# Designing a minibinder against ribonuclease VapC

The target is the bacterial ribonuclease VapC.

Target sequence: MIVADASVVVDLLLGPGSEAGDTLAALLAHREVVCAPHLVDAEVGQALRRLAAMGDLSGTGATQMVRDLADVPILRYPHAGLLQRAFEFRANLSVYDGLYLALAEALEAPLLTGDAALSGVPGAKATVEVLATSS

Starting minibinder: MSEEELISYEMYKEAKEVAIESFIEEYKEIVKEGEEKGDMEEARKEAIQAYEELEKLIELLKRIYKVKEERDQ

Computed backbone of the complex, before any changes:
């Protein structure tokens, strides 16, 4: 069981060639349980929108990746039960990022992220594995 | 087929083989648990569900690795 953030999921959808995307693809192939807050969908959508606006993806490519996201076997969790803990990290993280860390704590599962800012957060009880991304 | 397409196809094949091997191990565990509990009907339902999930995963891996087949659309 692992928690993945949007940076890792985006790299999965972009295809082979990054540590983050290739690690998640390998975990999925091993049938590892991948977890995230429901927020992951909006954050992936926003990242794909930005890549398309910058010309890094075609509009049709980005649309297909939005569809592919629905097929990635992710267990999604509601935010309300995580919000109080996520808010406790507000000195160091946005509430959005804090939700991933709070979920990782609640599940006693490692958080996989491309963002080093999620590691070393004071008071956090989750293991954080920082992976290189291409996105 | 380009060199990049060949590499991507080989990565897909490796991931697919791992997924199938993982399914086989899960299938063995499902059967073992069904025998221990004396409930092979429940084990059969779990095995069907696990196989359906494997099929969905393989189709996703094809799209991620951008694999084209003779009947691509």
């Amino acid at each position: 069981m692992i928690v993945a953030d949007a940076s890792v999921v985006v790299d999965l959808l972009l295809g082979p060639g990054s540590e983050a995307g290739d690690t998640l693809a390998a975990l999925l192939a091993h049938r590892e349980v991948v977890c995230a807050p429901h927020l992951v969908d909006a954050e992936v959508g926003q990242a794909l929108r930005r890549l398309a606006a910058m010309g890094d993806l075609s509009g049709t490519g980005a649309t297909q990746m939005v569809r592919d996201l629905a097929d990635v076997p992710i267990l999604r969790y509601p935010h309300a039960g995580l919000l109080q803990r996520a808010f406790e990290f507000r000195a160091n993280l946005s509430v959005y990022d804090g939700l991933y860390l709070a979920l990782a704590e609640a599940l006693e599962a490692p958080l996989l992220t491309g963002d080093a800012a999620l590691s070393g957060v004071p008071g956090a009880k989750a293991t954080v594995e920082v992976l290189a991304t291409s996105s | 087929m380009s060199e990049e397409e060949l590499i991507s196809y080989e990565m897909y094949k490796e991931a697919k083989e791992v997924a199938i091997e993982s399914f086989i191990e899960e299938y063995k565990e499902i059967v073992k648990e069904g025998e221990e509990k004396g409930d092979m009907e429940e084990a059969r339902k779990e095995a069907i569900q696990a196989y359906e999930e494997l099929e969905k995963l393989i189709e996703l891996l094809k799209r991620i690795y951008k694999v084209k087949e003779e009947r691509d659309q």

All structures and binding effects described here come from computer models, and none has been measured in an experiment.

1. V67R ranks better than the starting design. Val67, on the binder's second helix, has no lasting contact with the target. Arginine reaches much farther, forming a salt bridge with the target's Asp68, a hydrogen bond to the backbone of Leu13 and contacts with Leu14 and Met65. These additions probably outweigh the loss of the binder's Glu53 salt bridge and Lys66 hydrogen bond. This candidate becomes the parent, the design on which further mutations are made.

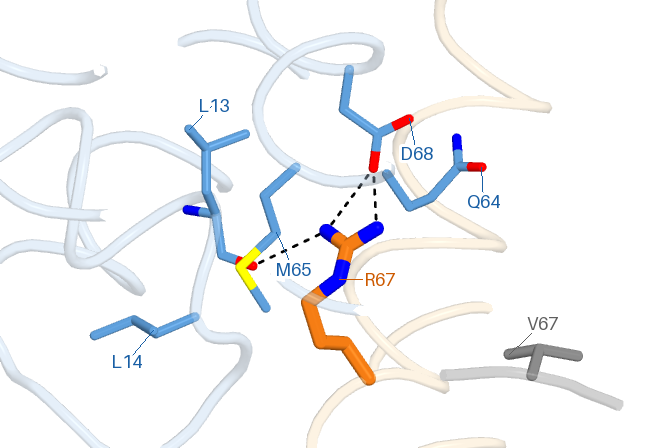
V67R near target Leu13, Leu14, Gln64, Met65 and Asp68, with the old binder laid onto the new pose and the old side chain gray, the new one orange and target residues blue. In every panel, a dashed line is a polar contact in that particular model; some don't hold up in repeat predictions, and the text doesn't count them.

2. With E3R, predicted affinity is higher. Neither residue at this spot near the start of the first helix holds a contact with the target, so the gain has no direct explanation. Elsewhere, the binder's Glu53 regains its salt bridge to target Arg31 and Ser22 replaces Ala19 in hydrogen bonding to the backbone of target Ala29, while Arg67 lets go of Leu13 and Leu14. The parent now carries V67R+E3R.

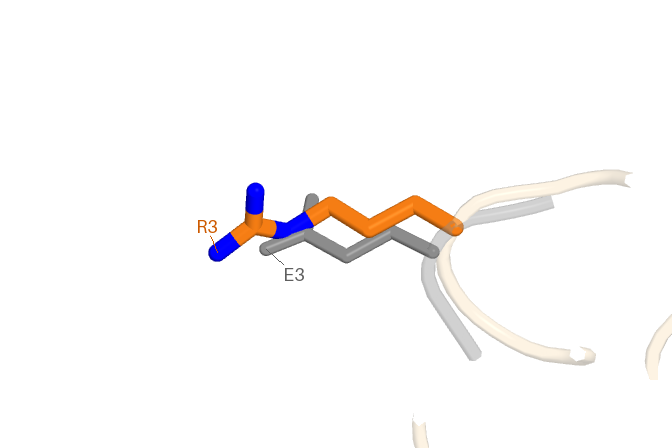
E3R, with no target residue close enough to be drawn.

3. L60F ranks far lower than the parent. Leu60, on the binder's second helix, nestles against the target's Asp68, Asp71 and Val72. Phenylalanine keeps Asp71 and Val72 but trades Asp68 for Leu12, and the binder's Glu53 loses its salt bridge. Both side chains are hydrophobic, so the likely problem is shape: a broad, rigid ring may not settle where leucine does.

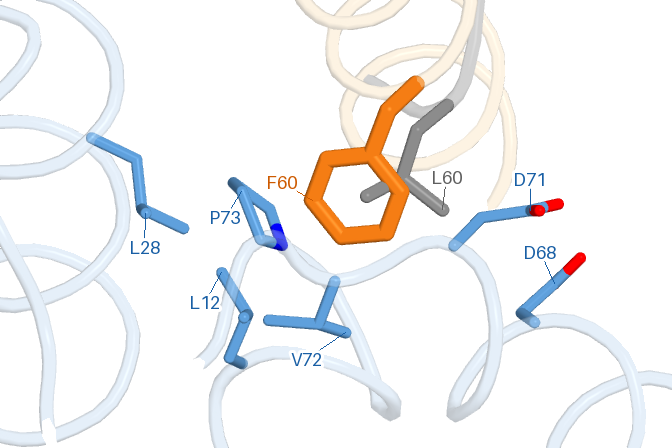
L60F among target Leu12, Leu28, Asp68, Asp71, Val72 and Pro73.

4. Computed binding goes down sharply with I64V. The binder's Ile64, one helical turn past Leu60, rests on the target's Leu13, whereas valine touches Leu12 instead. The binder's Lys68 also loses touch with target Gly15, and Ser22 gives up its bond to Ala29. Valine is only one carbon smaller, which suggests that this hydrophobic patch needs to be filled quite precisely.

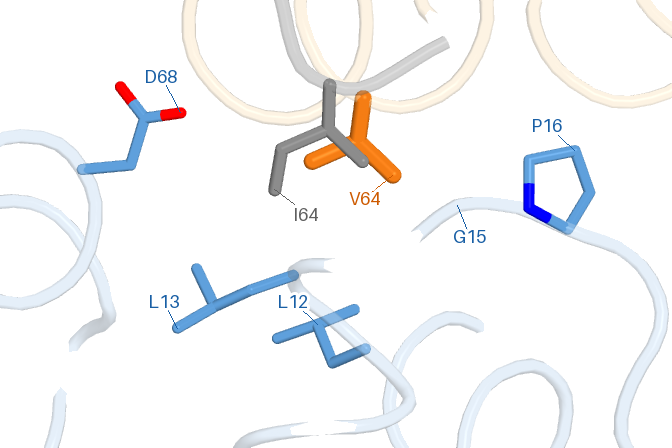
I64V beside target Leu12, Leu13, Gly15, Pro16 and Asp68.

5. L60R is far inferior by the score. The candidate has no reliably predicted placement on the target, so there are no new contacts to interpret. Arginine might seem a natural partner for the target's Asp68 and Asp71, but leucine lies against those residues and Val72 without needing a charge. The site appears to favor a compact nonpolar side chain.

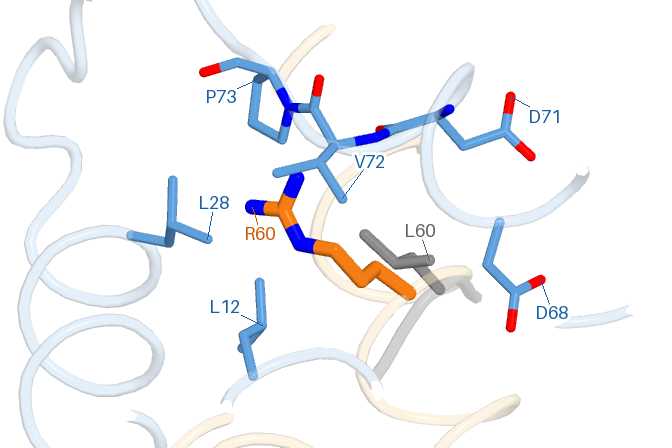
L60R laid onto the parent's pose, with target Leu12, Leu28, Asp68, Asp71, Val72 and Pro73.

6. R67N ranks much worse, and its binding arrangement is uncertain. In the parent, the binder's Arg67 leans on the target's Gln64 and pairs with Asp68. Asparagine is polar but short and neutral. Together with the earlier valine, it suggests that this position benefits from reach and positive charge, though these candidates cannot separate the two.

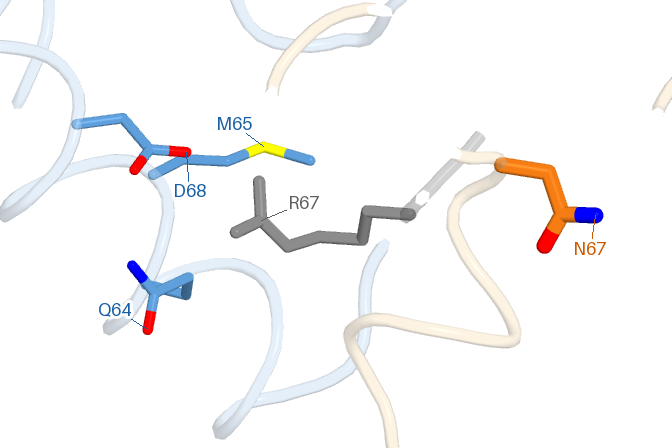
R67N near target Gln64, Met65 and Asp68.

7. For Y65V, predicted affinity is lower. Tyr65, on the binder's second helix, lies against Pro16 in a target loop, and valine still touches that proline. The contacts alone therefore do not explain the drop. Aromatic rings often stack well on proline, and a small branched side chain plausibly covers less of it.

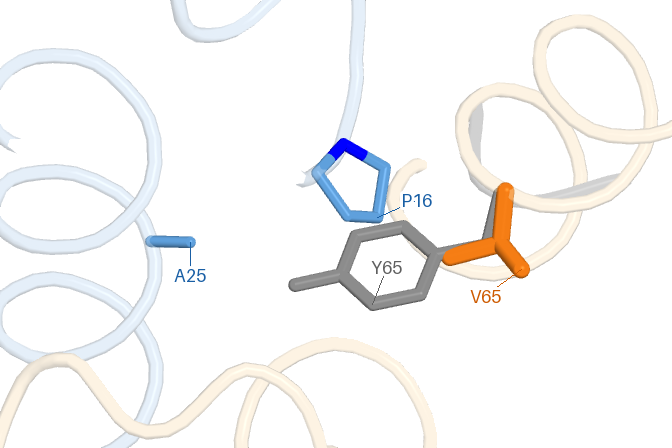
Y65V with target Pro16 and Ala25.

8. The L57G candidate ranks far below the parent. The binder's Leu57 meets the target's Leu28 in a hydrophobic contact that glycine, with no side chain, cannot make. Glycine also tends to destabilize helices, so the mutation may cost both interface packing and support for the second helix. A new contact between binder Met11 and target Asp22 does not make up the difference.

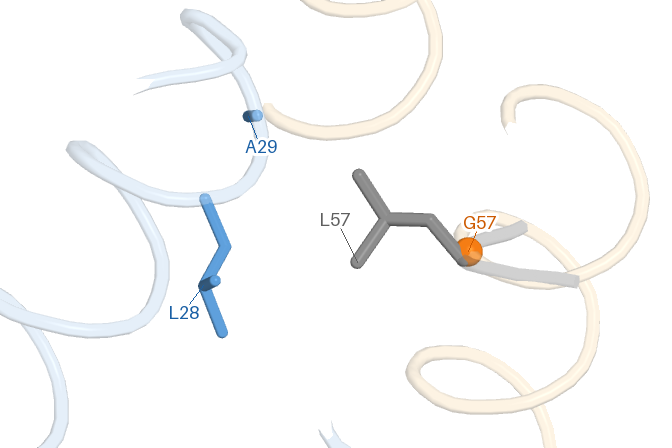
L57G opposite target Leu28 and Ala29.

9. R63H lowers computed binding. Arg63, on the binder's second helix, forms salt bridges with the target's Asp68 and Asp71, while histidine only hydrogen bonds to Asp68. The binder's Arg67 also shifts from target Gln64 toward Leu13 and Met65. The lost charge pairing is a tempting explanation, but one substitution cannot establish it, and the ring itself may fit poorly here.

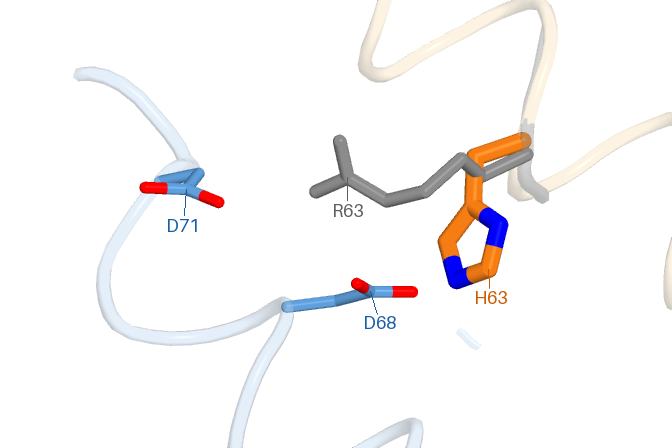
R63H facing target Asp68 and Asp71.

10. S8I is superior to the parent by the score. Ser8, on the binder's first helix, only grazes the target's Pro16, whereas isoleucine sits firmly against it. The binder's Met11 and Tyr65 already gather around this proline, and a larger nonpolar side chain probably extends that hydrophobic cover. The mutation is kept, making the parent V67R+E3R+S8I.

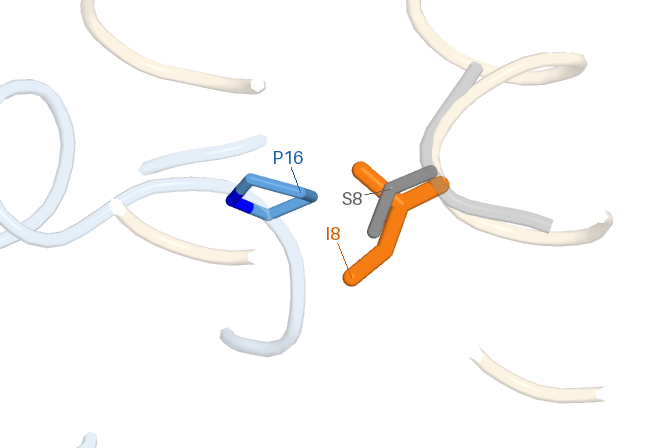
S8I next to target Pro16.

11. Predicted affinity is much lower with L60N, and the model cannot place the binder with confidence. Asparagine resembles leucine in size and branching, but puts a polar amide where the parent meets the target's Asp68, Asp71 and Val72. Taken with phenylalanine and arginine, this implies that binder position 60 needs both leucine's shape and its nonpolar character.

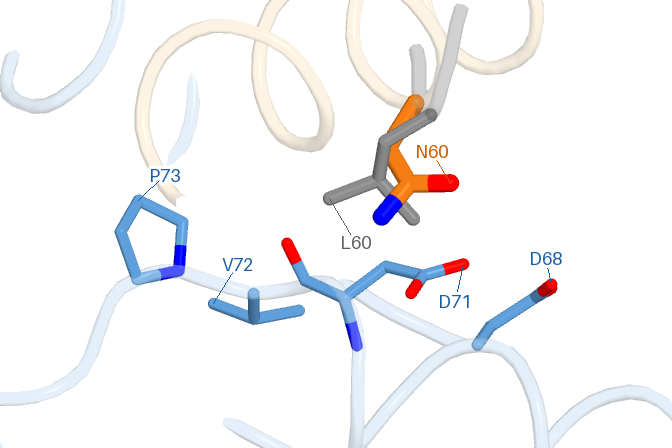
L60N near target Asp68, Asp71, Val72 and Pro73.

12. E5N ranks about level with the parent, which stays in place. Neither glutamate nor asparagine at this early position in the binder's first helix engages the target, so a neutral result is unsurprising. It also shows that removing a negative charge from this end of the binder is not always enough to repeat the gain seen with E3R.

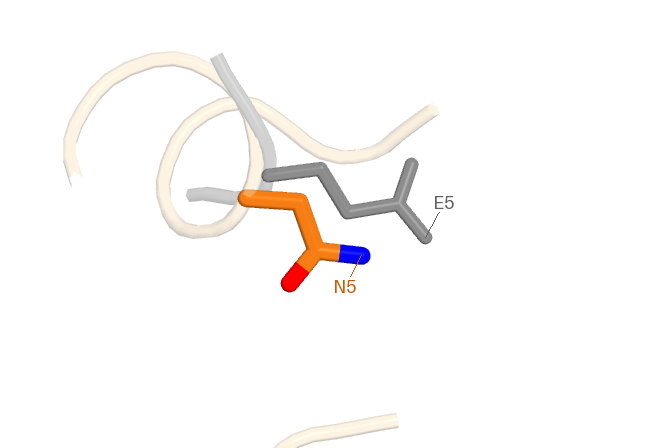
E5N, with no target residue within drawing range.

13. F23Q ranks far worse. Phe23, on the binder's first helix, only brushes the target's Arg31, and glutamine actually makes a hydrogen bond to it. Next door, however, the binder's Ser22 loses its bond to the backbone of target Ala29. Phenylalanine may matter mainly for the binder's own packing, holding this stretch of helix in position, and an added hydrogen bond would not replace that role.

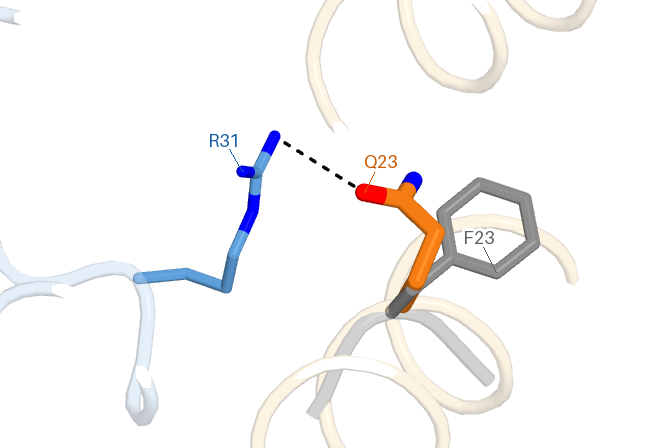
F23Q beside target Arg31.

14. L60F, now tried on the parent that includes S8I, again sends computed binding far down. As before, the ring keeps the target's Asp71 and Val72 and exchanges Asp68 for Leu12. The binder's Leu61 picks up target Ala29 and Arg67 reaches Leu13 and Leu14, but Ser22 loses its bond to Ala29 and Lys68 leaves Gly15. The same result in two backgrounds strengthens the case that the ring is a poor fit.

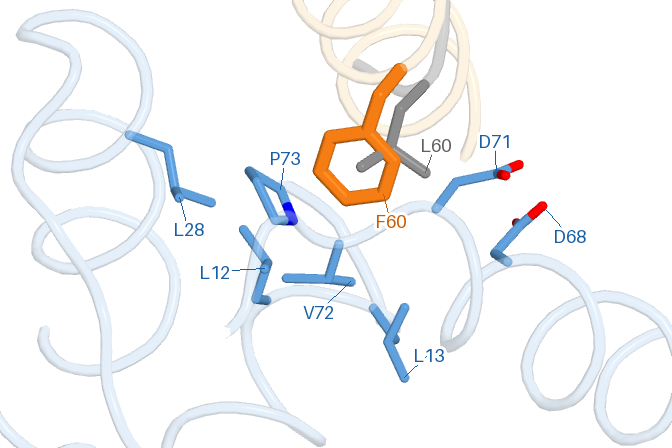
L60F surrounded by target Leu12, Leu13, Leu28, Asp68, Asp71, Val72 and Pro73.

15. R63N leaves predicted affinity essentially unchanged, and the parent keeps its arginine. Asparagine gives up the salt bridges to the target's Asp68 and Asp71 and makes no stable contact in their place. Those bridges thus seem dispensable, perhaps because water competes for the charges. Although the parent has changed since R63H, that earlier drop more likely reflects something particular to histidine than the missing charge.

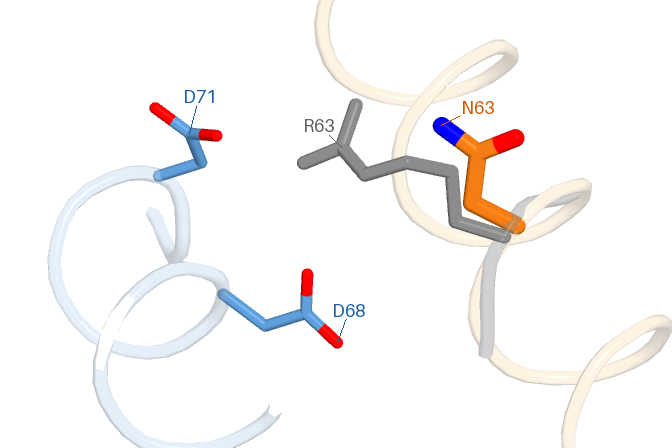
R63N across from target Asp68 and Asp71.

16. F23V is inferior by the score and is not kept. Valine makes a firmer contact with the target's Arg31 than the binder's Phe23 does, so the interface contacts do not account for the loss. The penalty is milder than with glutamine. That order fits a structural role for a large hydrophobic residue, which valine could partly fill.

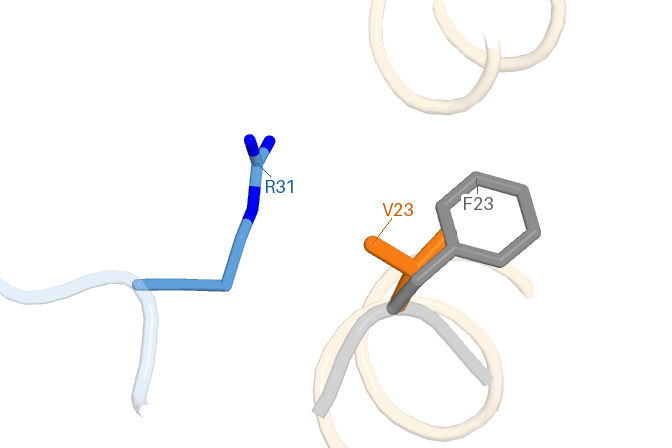
F23V alongside target Arg31.

The best design overall is candidate 10, carrying V67R+E3R+S8I. It ranks far higher than the starting design, and its interface is predicted with confidence.

Final minibinder: MSREELIIYEMYKEAKEVAIESFIEEYKEIVKEGEEKGDMEEARKEAIQAYEELEKLIELLKRIYKRKEERDQ

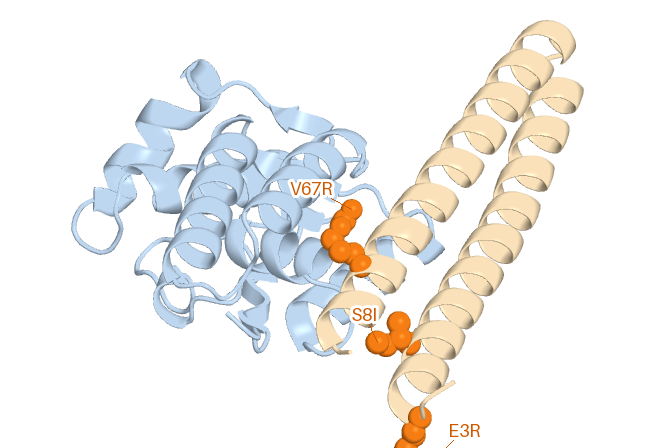
The final complex, with the target pale blue, the binder pale orange and the side chains that differ from the start shown as orange spheres.

Against VapC, the predictions favor closely fitted hydrophobic side chains along the binder's second helix: Leu57 against target Leu28, Leu60 against Asp68, Asp71 and Val72, and Ile64 against Leu13. They also favor generous cover for the target's Pro16, with isoleucine at binder position 8 and tyrosine at 65, alongside Met11. On the first helix, Val18, Ala19 and Ser22 meet the target's Ala29 to Arg31 stretch, though none was mutated. Phe23 is worth keeping despite its slight contact.

Among charged residues, the predictions favor a long, positive side chain at binder position 67, where arginine reaches the target's Asp68. Position 63 accepts arginine or asparagine but fares worse with histidine, and Arg3 helps for reasons the contacts do not reveal. The binder's Glu26 and Glu53 pair with target Arg31, but their importance is untested.

The changes to avoid, by these predictions, are smaller side chains at binder positions 23, 57, 64 and 65, an aromatic, charged or polar residue at 60, and a short neutral one at 67. A new hydrogen bond is no guarantee of better computed binding, particularly when it costs a well-fitted hydrophobic side chain.